# Nanobody substitutions at a helical site on the UPF0235 protein DTL42_04185

A glutamate stood out at the binding site, a charged side chain on a helix that also presented alanine, valine, leucine and isoleucine. It belonged to the target, the UPF0235 protein DTL42_04185 from Pirellulaceae, against which a series of nanobody (VHH) variants was ranked. All structures and effects on binding were computed rather than measured.

Target sequence: MNVNVQPHPLGCVLEIKAQPGARKTELRGLQAGSLKVCVTEVAEKGKANKAIVNFLRKTWKLRGSQLEILSGETSSQKKLLIRNVSPEALVELLIASGVTES

Starting nanobody: EVQLVESGGGLVQPGGSLTLSCAASGFISRILLTAWYRQAPGKKRELVAGIAIIGFVFYADSVKGRFTISRDNAKNSVYLQMNSLRAEDTAVYYCAAYLKLTGRSTQVEVYWGQGTLVTVSS

Co-folded model of the target and the binder:
Amino acid sequence: MNVNVQPHPLGCVLEIKAQPGARKTELRGLQAGSLKVCVTEVAEKGKANKAIVNFLRKTWKLRGSQLEILSGETSSQKKLLIRNVSPEALVELLIASGVTES
Amino acid sequence: EVQLVESGGGLVQPGGSLTLSCAASGFISRILLTAWYRQAPGKKRELVAGIAIIGFVFYADSVKGRFTISRDNAKNSVYLQMNSLRAEDTAVYYCAAYLKLTGRSTQVEVYWGQGTLVTVSS
């Protein structure tokens, strides 16, 4: 399983590929190391970005930790900071949410 | 480097119970997480349950409350206790070991067992 996760002093950084305006909100596996994230919200005025962050926070049951888009606010390819989660802990969350090779 | 041996599959009546075992050997100090998957005929393989070395456990919604995953560190074994079995639980069950990240944070090695068949039928 190849996933682009980097250590960060505050936690880790995950590369995601966003698909706004999708039929349903879901994780769609890995593409070239990026986690594919579908949301129903459209890509305008930060709606899709807010939906992505909220979906991932709920999916991974994060508490007090903050998800923050570090780069790619206007791009489908984004870097997401995940505070207080190590790279290995993130791999556990990915597997627990049903993300495997695809 | 890591070898997984599954056991405990068989034929059981609806409402019955089985315990699956996954014994790990080789370079087991590198295991991050062990998970059970299953594959029914004509379906894709799906996650059932997992247990991380740090004790974090998780379950697919379809098995919550019926299945329990556990680990015996002394025997390097992971168990899946399956209770209240249903016909839809019929599948080949696979054990998978996910290894700790190497010198590259992007690479997660996975090792699979051979599978054990569980048939739930009256």
């Amino acid at each position: 399983m190849n996933v682009n996760v980097q250590p960060h002093p505050l936690g880790c950084v995950l590369e995601i590929k966003a698909q706004p305006g999708a039929r349903k909100t879901e994780l769609r596996g890995l593409q070239a190391g990026s986690l594919k994230v579908c949301v129903t919200e459209v890509a305008e005025k930060g709606k899709a970005n807010k939906a992505i962050v909220n979906f991932l926070r709920k999916t991974w049951k994060l508490r007090g930790s903050q998800l923050e888009i570090l780069s790619g606010e206007t791009s489908s390819q984004k870097k997401l900071l995940i505070r207080n989660v190590s790279p290995e802990a993130l791999v556990e969350l990915l597997i627990a949410s049903g993300v495997t090779e695809s | 480097e890591v070898q997984l041996v599954e056991s405990g599959g068989g034929l059981v009546q609806p409402g019955g119970s089985l315990t699956l075992s996954c014994a790990a050997s080789g370079f087991i100090s590198r295991i991050l997480l062990t998970a059970w998957y299953r594959q029914a005929p004509g379906k894709k393989r799906e996650l059932v349950a997992g247990i991380a070395i740090i004790g974090f456990v998780f379950y697919a919604d379809s098995v919550k409350g019926r299945f329990t995953i556990s680990r015996d560190n002394a025997k390097n074994s992971v168990y899946l206790q399956m209770n209240s079995l249903r016909a839809e639980d019929t599948a080949v069950y696979y054990c998978a070991a996910y290894l700790k990240l190497t010198g590259r944070s992007t690479q997660v090695e996975v090792y699979w067992g051979q599978g054990t068949l569980v048939t739930v039928s009256s």

Numbering ran sequentially along each chain, without an antibody scheme. In the starting model, the glutamate, target E92, lay against binder L32 and L33 in CDR1 and A52 and F56 in CDR2. CDR3 reached the same helix and the target's N-terminus. Each design was made from the best so far, called the parent, and all substitutions were in the binder.

## 1. L33Y and V108G

L33Y enlarged a CDR1 leucine resting on target E92 and I95. V108G removed a CDR3 side chain touching target M1 and V91, at a position whose backbone hydrogen-bonded to M1. Against the target, the variant was predicted to perform worse than the parent. No reliable complex emerged, so crowding by tyrosine could not be distinguished from lost valine packing.

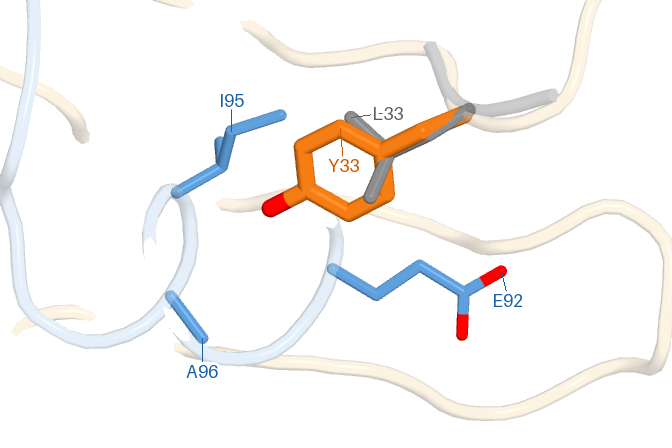
L33Y laid onto the parent's pose, with the old side chain gray, the new one orange, and target E92, I95 and A96 blue. Throughout, dashed lines are the polar contacts of just the one model drawn; the text counts only contacts that most of the models share.

## 2. L33V and V57I

L33V shortened the same leucine, while V57I enlarged a CDR2 residue without lasting target contact. The computed comparison came out far better, and this design became the parent.

V33 retained target E92 and I95 and added A96, and the I57 backbone hydrogen-bonded to target K61. The nanobody shifted, bringing L47 against target S97, I54 against target A89 and the I53 backbone into a hydrogen bond with target E92. Binder L32, Y37 and F58 lost contact with target V91, T100 and I95, respectively. The shorter valine may have let CDR2 settle closer, although neither substitution was tested alone.

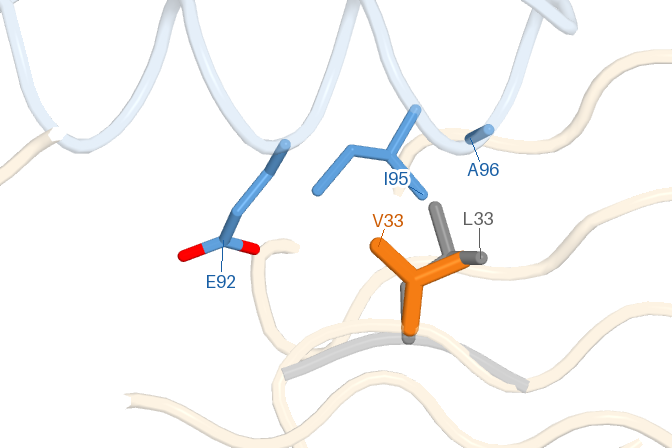
L33V beside target E92, I95 and A96, with the old binder laid onto the new pose.

## 3. F58Y and T106L

F58Y added a hydroxyl to a CDR2 ring lying on target T59, A96 and S97. T106L replaced a CDR3 threonine touching target V3 and V91. The verdict was improved predicted binding, and both were carried forward.

Y58 kept the same neighbours, whereas L106 covered target P87, E88 and V91, and binder S105 lost contact with target E88. Leucine plausibly suited the nonpolar proline and valine at the start of the helix, but its contribution was not isolated.

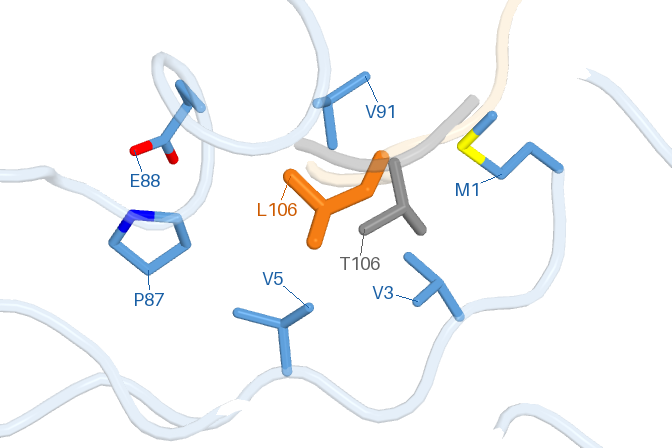
T106L among target M1, V3, V5, P87, E88 and V91.

## 4. I53A and F56M

In CDR2, I53A trimmed a residue whose backbone bonded to target E92, and F56M replaced a ring contacting target T59, W60, K61, L93 and A96. Together they rendered the modelled binder far less sticky, with no dependable placement. Flexible methionine may have been a poor replacement for the broad ring, though the alanine could also have contributed.

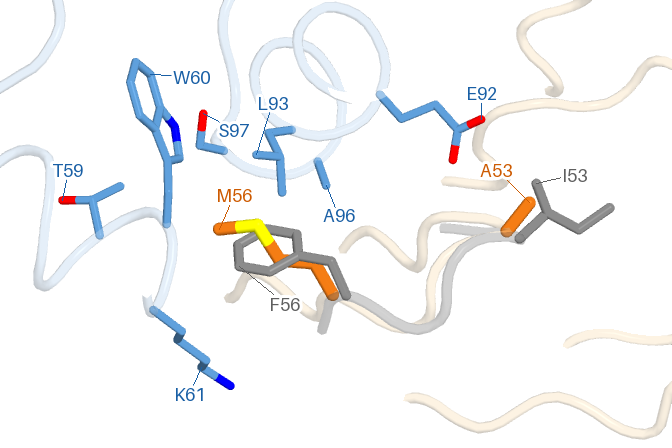
F56M and I53A near target T59, W60, K61, E92, L93 and A96.

## 5. F56R

F56R alone exchanged the ring between target W60 and L93 for arginine. The variant was predicted to perform far worse than the parent. Its position was unresolved, but burying a charge among nonpolar groups and beside target K61 was probably costly.

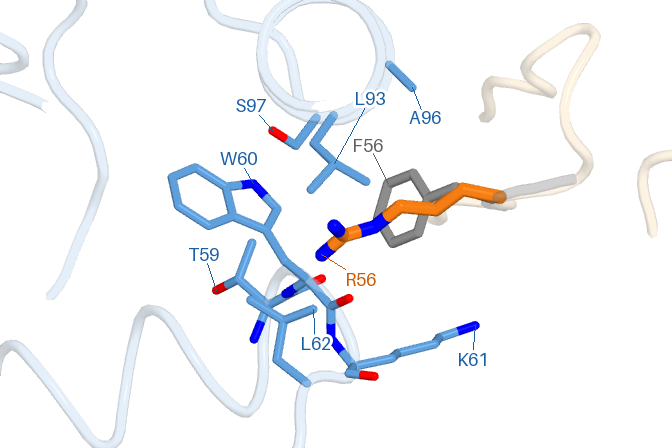
F56R laid onto the parent's pose near target W60, K61, L93 and A96.

## 6. F56V

F56V put a small hydrophobic side chain in place of the same ring. Relative to the parent, the prediction was far worse, and no trustworthy pose was found. Hydrophobicity alone appeared insufficient: valine presumably could not span the gap between target W60 and L93.

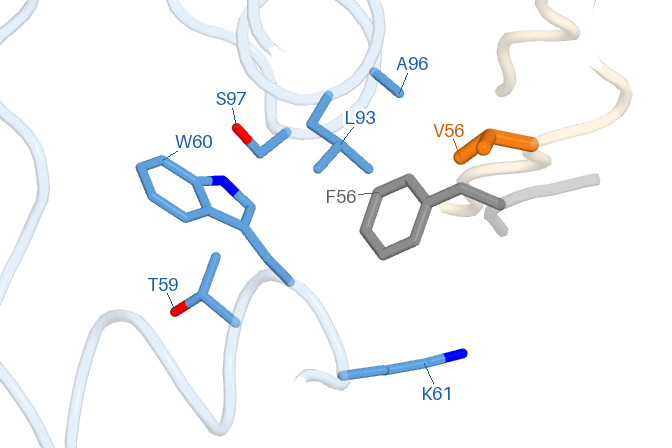
F56V with target T59, W60, K61, L93 and A96.

## 7. L32H and V33P

In CDR1, L32H replaced a leucine touching target E92, and V33P a valine touching target E92, I95 and A96. The computed verdict was greatly reduced binding.

Neither new residue held a steady contact. The binder moved, bringing T34 and Y37 to target I95 and Y37 to target T100, while I54 lost target A89 and E92. Proline may have distorted the backbone, or polar histidine may have packed poorly.

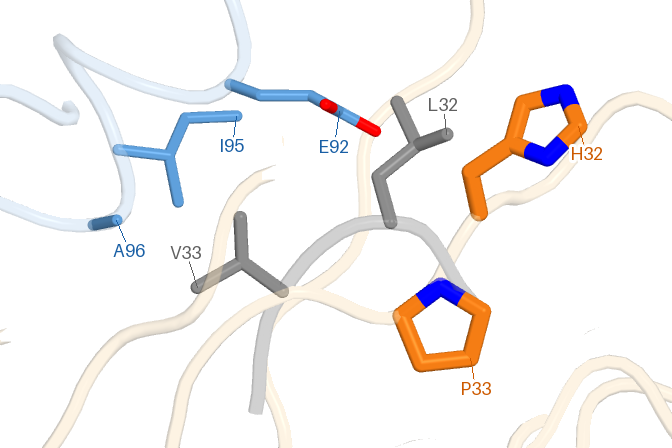
V33P and L32H beside target E92, I95 and A96.

## 8. I54V and Q107M

I54V shortened a CDR2 residue that lay against target A89 and E92 and bonded to E92 through its backbone. Q107M removed a CDR3 amide hydrogen-bonded to target N2. The pair made the binder far less sticky in the prediction. Without a credible complex, the contacts could not explain so large an effect.

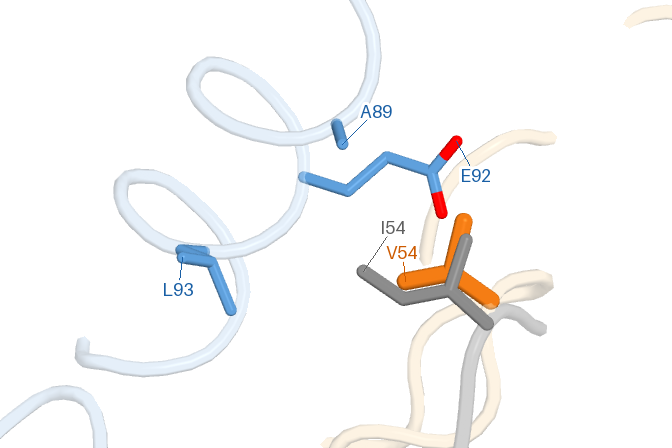
I54V with target A89, E92 and L93.

## 9. Q107S

Q107S alone shortened the glutamine bonded to target N2. The variant was predicted to perform on par with the parent, which was retained. S107 only grazed target M1, suggesting that the hydrogen bond was dispensable. This pointed tentatively to I54V in design 8, although methionine need not behave like serine.

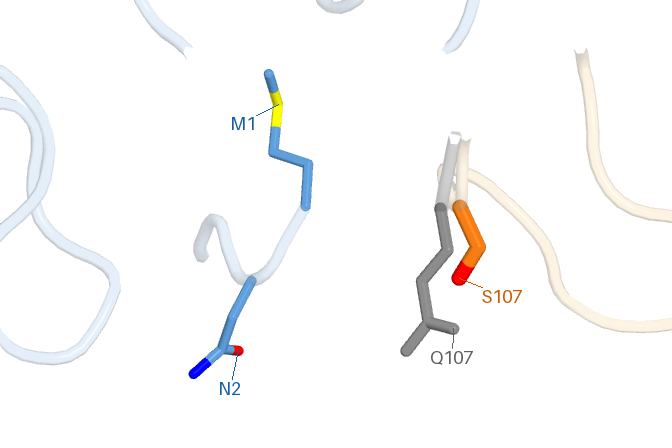
Q107S near target M1 and N2.

## 10. A52Y

A52Y introduced a large ring where a CDR2 methyl group met target E92. The calculation placed it far below the parent and yielded no convincing pose. There was probably too little room for tyrosine so close to the helix.

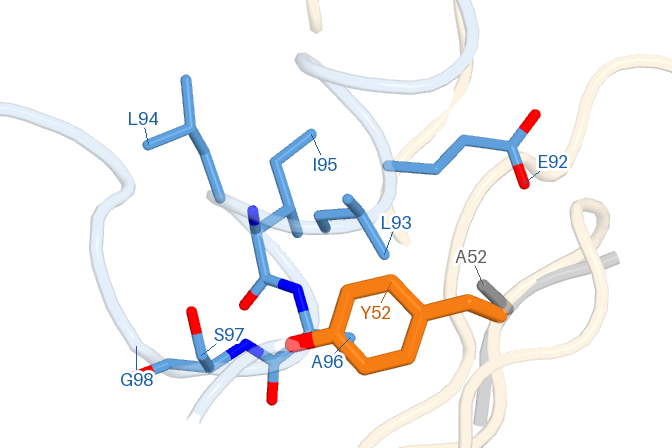
A52Y laid onto the parent's pose beside target residues E92 to G98.

## 11. L106E

L106E replaced the leucine covering target P87, E88 and V91 with an acid. The verdict was sharply reduced predicted binding. E106 merely brushed target M1, V3 and V91, consistent with lost hydrophobic packing and possible repulsion from target E88.

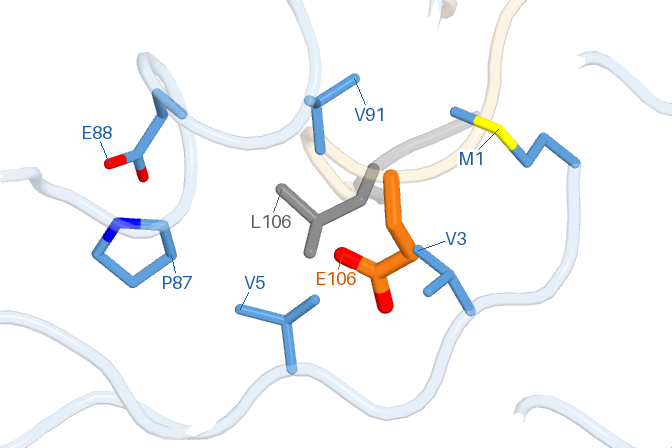
L106E among target M1, V3, P87, E88 and V91.

## 12. V33I and I54G

V33I enlarged the valine on target E92, I95 and A96, while I54G removed the side chain on target A89 and E92. The resulting binder was expected to be far less sticky and could not be placed reliably. Crowding at position 33 and a looser, less well packed CDR2 were both plausible causes.

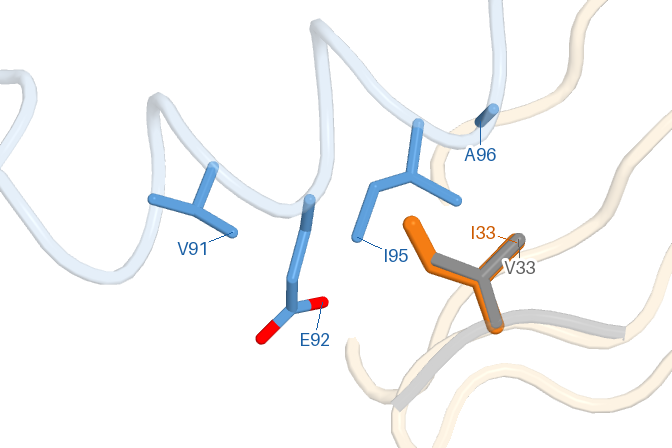
V33I laid onto the parent's pose near target V91, E92, I95 and A96.

## 13. A52S

A52S added only a hydroxyl to the alanine against target E92. This variant was predicted to perform far worse than the parent, and its binding mode was uncertain. Taken with A52Y, it suggested a tight space that accepted a methyl group but neither bulk nor a buried hydroxyl.

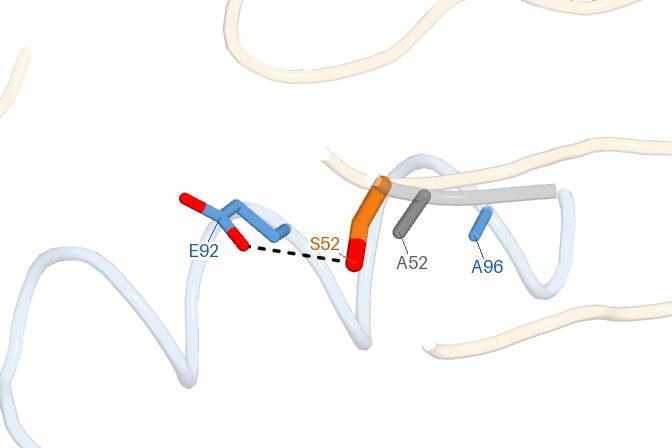
A52S beside target E92 and A96.

## 14. I53R and F56P

I53R altered a residue whose backbone bonded to target E92, and F56P replaced the ring spanning target W60 and L93. The computed result was far worse than the parent, with no settled pose. Loss of the ring could have sufficed, as in designs 5 and 6, leaving the arginine's effect unknown.

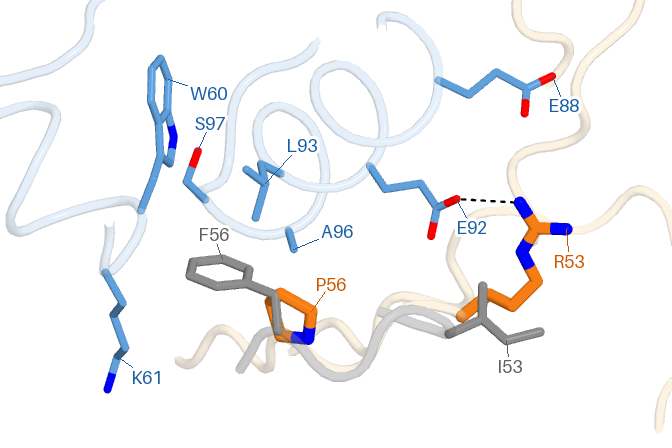
F56P and I53R near target W60, K61, E88, E92 and L93.

## 15. I57L and Y98N

I57L rearranged the side chain of a residue whose backbone bonded to target K61. Y98N removed a CDR3 ring resting on target I95 and T100. The modelled verdict was reduced binding.

L57 preserved the bond, but N98 reached only target I95. Binder Y58 lost target T59, while L106 gained a backbone hydrogen bond to target M1. Lost aromatic coverage seemed the likelier cause, though it was not tested separately.

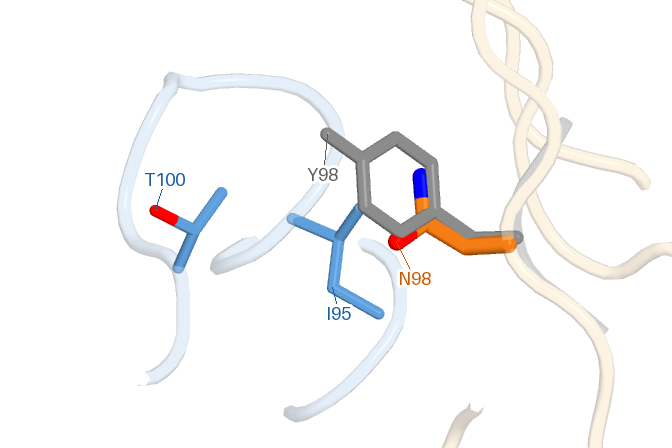
Y98N with target I95 and T100.

## 16. I53S

I53S placed a small polar residue where isoleucine had engaged target E92 only through its backbone. It rendered the binder stickier in the prediction, and the design became the parent.

S53 kept the backbone bond and added a side-chain hydrogen bond to target E92, while binder I54 gained contact with target L93. The hydroxyl probably helped by giving the carboxylate another partner. The same group had been disfavored at position 52, just one residue away.

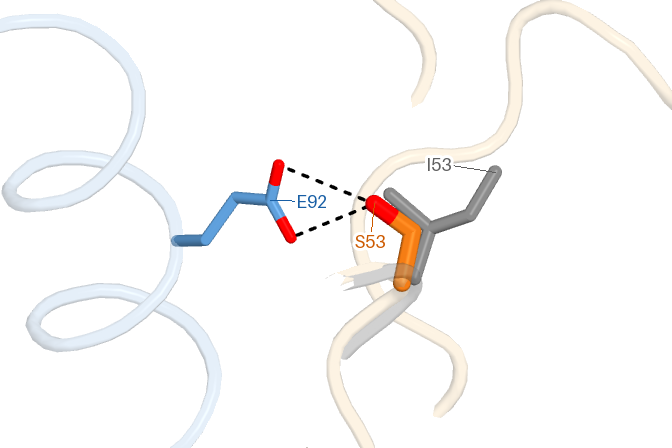
I53S beside target E92.

## 17. G50V and Y58F

G50V added bulk to a CDR2 glycine that skimmed target A96, and Y58F removed the hydroxyl from the ring on target T59, A96 and S97. The variant was predicted to perform far worse than the parent and gave no reliable complex. Because earlier parents had accommodated F58, crowding by valine was the more plausible explanation.

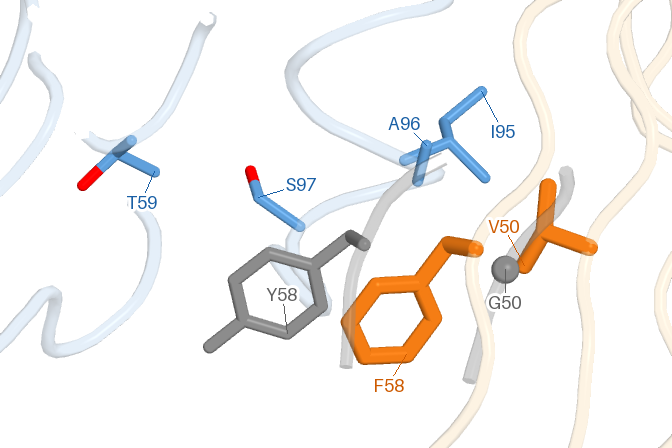
Y58F and G50V near target T59, I95, A96 and S97.

## 18. Y98I and S105M

In CDR3, Y98I replaced the ring on target I95 and T100, and S105M lengthened a residue without persistent contact. The computed comparison with the parent came out worse.

I98 retained only target I95, while M105 reached target V3, V5 and V91. In the shifted pose, binder L106 traded target P87 for V3, V33 lost target E92, and I54 lost target L93. The new packing apparently failed to offset these losses.

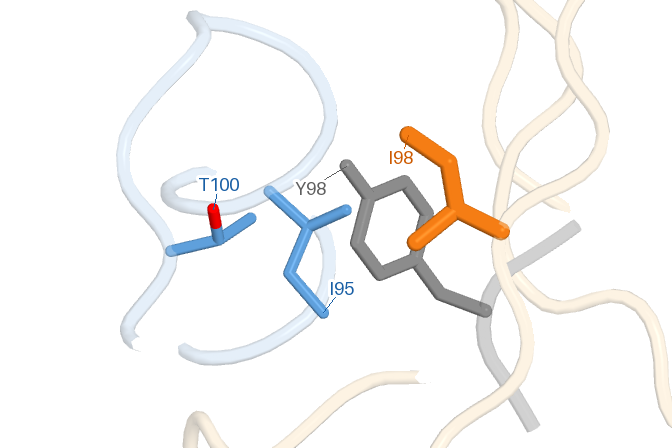
Y98I with target I95 and T100.

## 19. I54S and Q107G

I54S replaced the isoleucine lying on target A89, E92 and L93, and Q107G removed a side chain by then only glancing target M1 and N2. The pair left the modelled binder less sticky.

S54 scarcely reached target E92, and G107 only brushed target M1. Binder positions 53 and 54 both lost their backbone bonds to target E92, suggesting that isoleucine packing had held the loop in place.

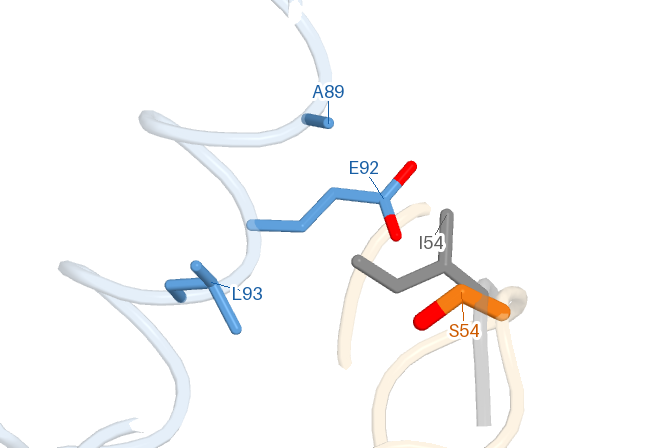
I54S beside target A89, E92 and L93.

## The final design and the preferences of the site

Design 16 was the best overall. It carried L33V, I53S, V57I, F58Y and T106L, had a confidently modelled interface, and was predicted to bind far better than the start.

Final nanobody: EVQLVESGGGLVQPGGSLTLSCAASGFISRILVTAWYRQAPGKKRELVAGIASIGFIYYADSVKGRFTISRDNAKNSVYLQMNSLRAEDTAVYYCAAYLKLTGRSLQVEVYWGQGTLVTVSS

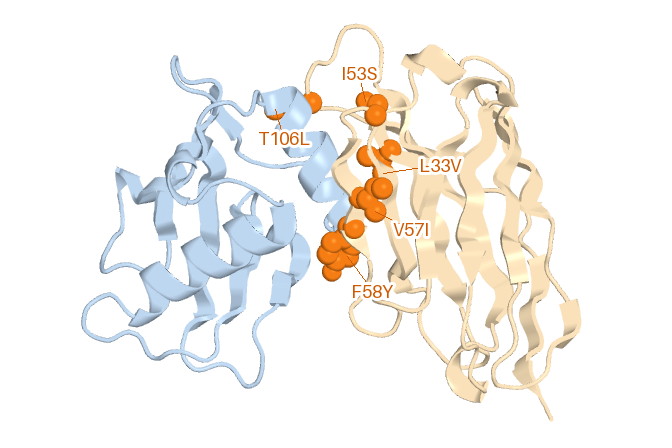
The final complex, with the target pale blue, the binder pale orange and side chains that differ from the start as orange spheres.

The predictions favored a binder fitted closely around target E92, with alanine at binder position 52, a hydrogen-bonding serine at 53 and isoleucine at 54, supported by L32 and a compact valine at 33. They favored phenylalanine at 56, bridging target W60 and L93, and a hydrophobic leucine at 106 over target P87 and V91. Tyrosines at 58 and 98 and the backbone bond from I57 extended the interface, although the evidence there, as at 32, 33 and 54, came from paired substitutions. Position 107 tolerated serine.

The predictions disfavored bulk or a hydroxyl at 52, loss of the ring at 56 and an acid at 106. Less directly, they argued against enlarging G50, placing proline or a large ring at 33, and shrinking I54 or Y98.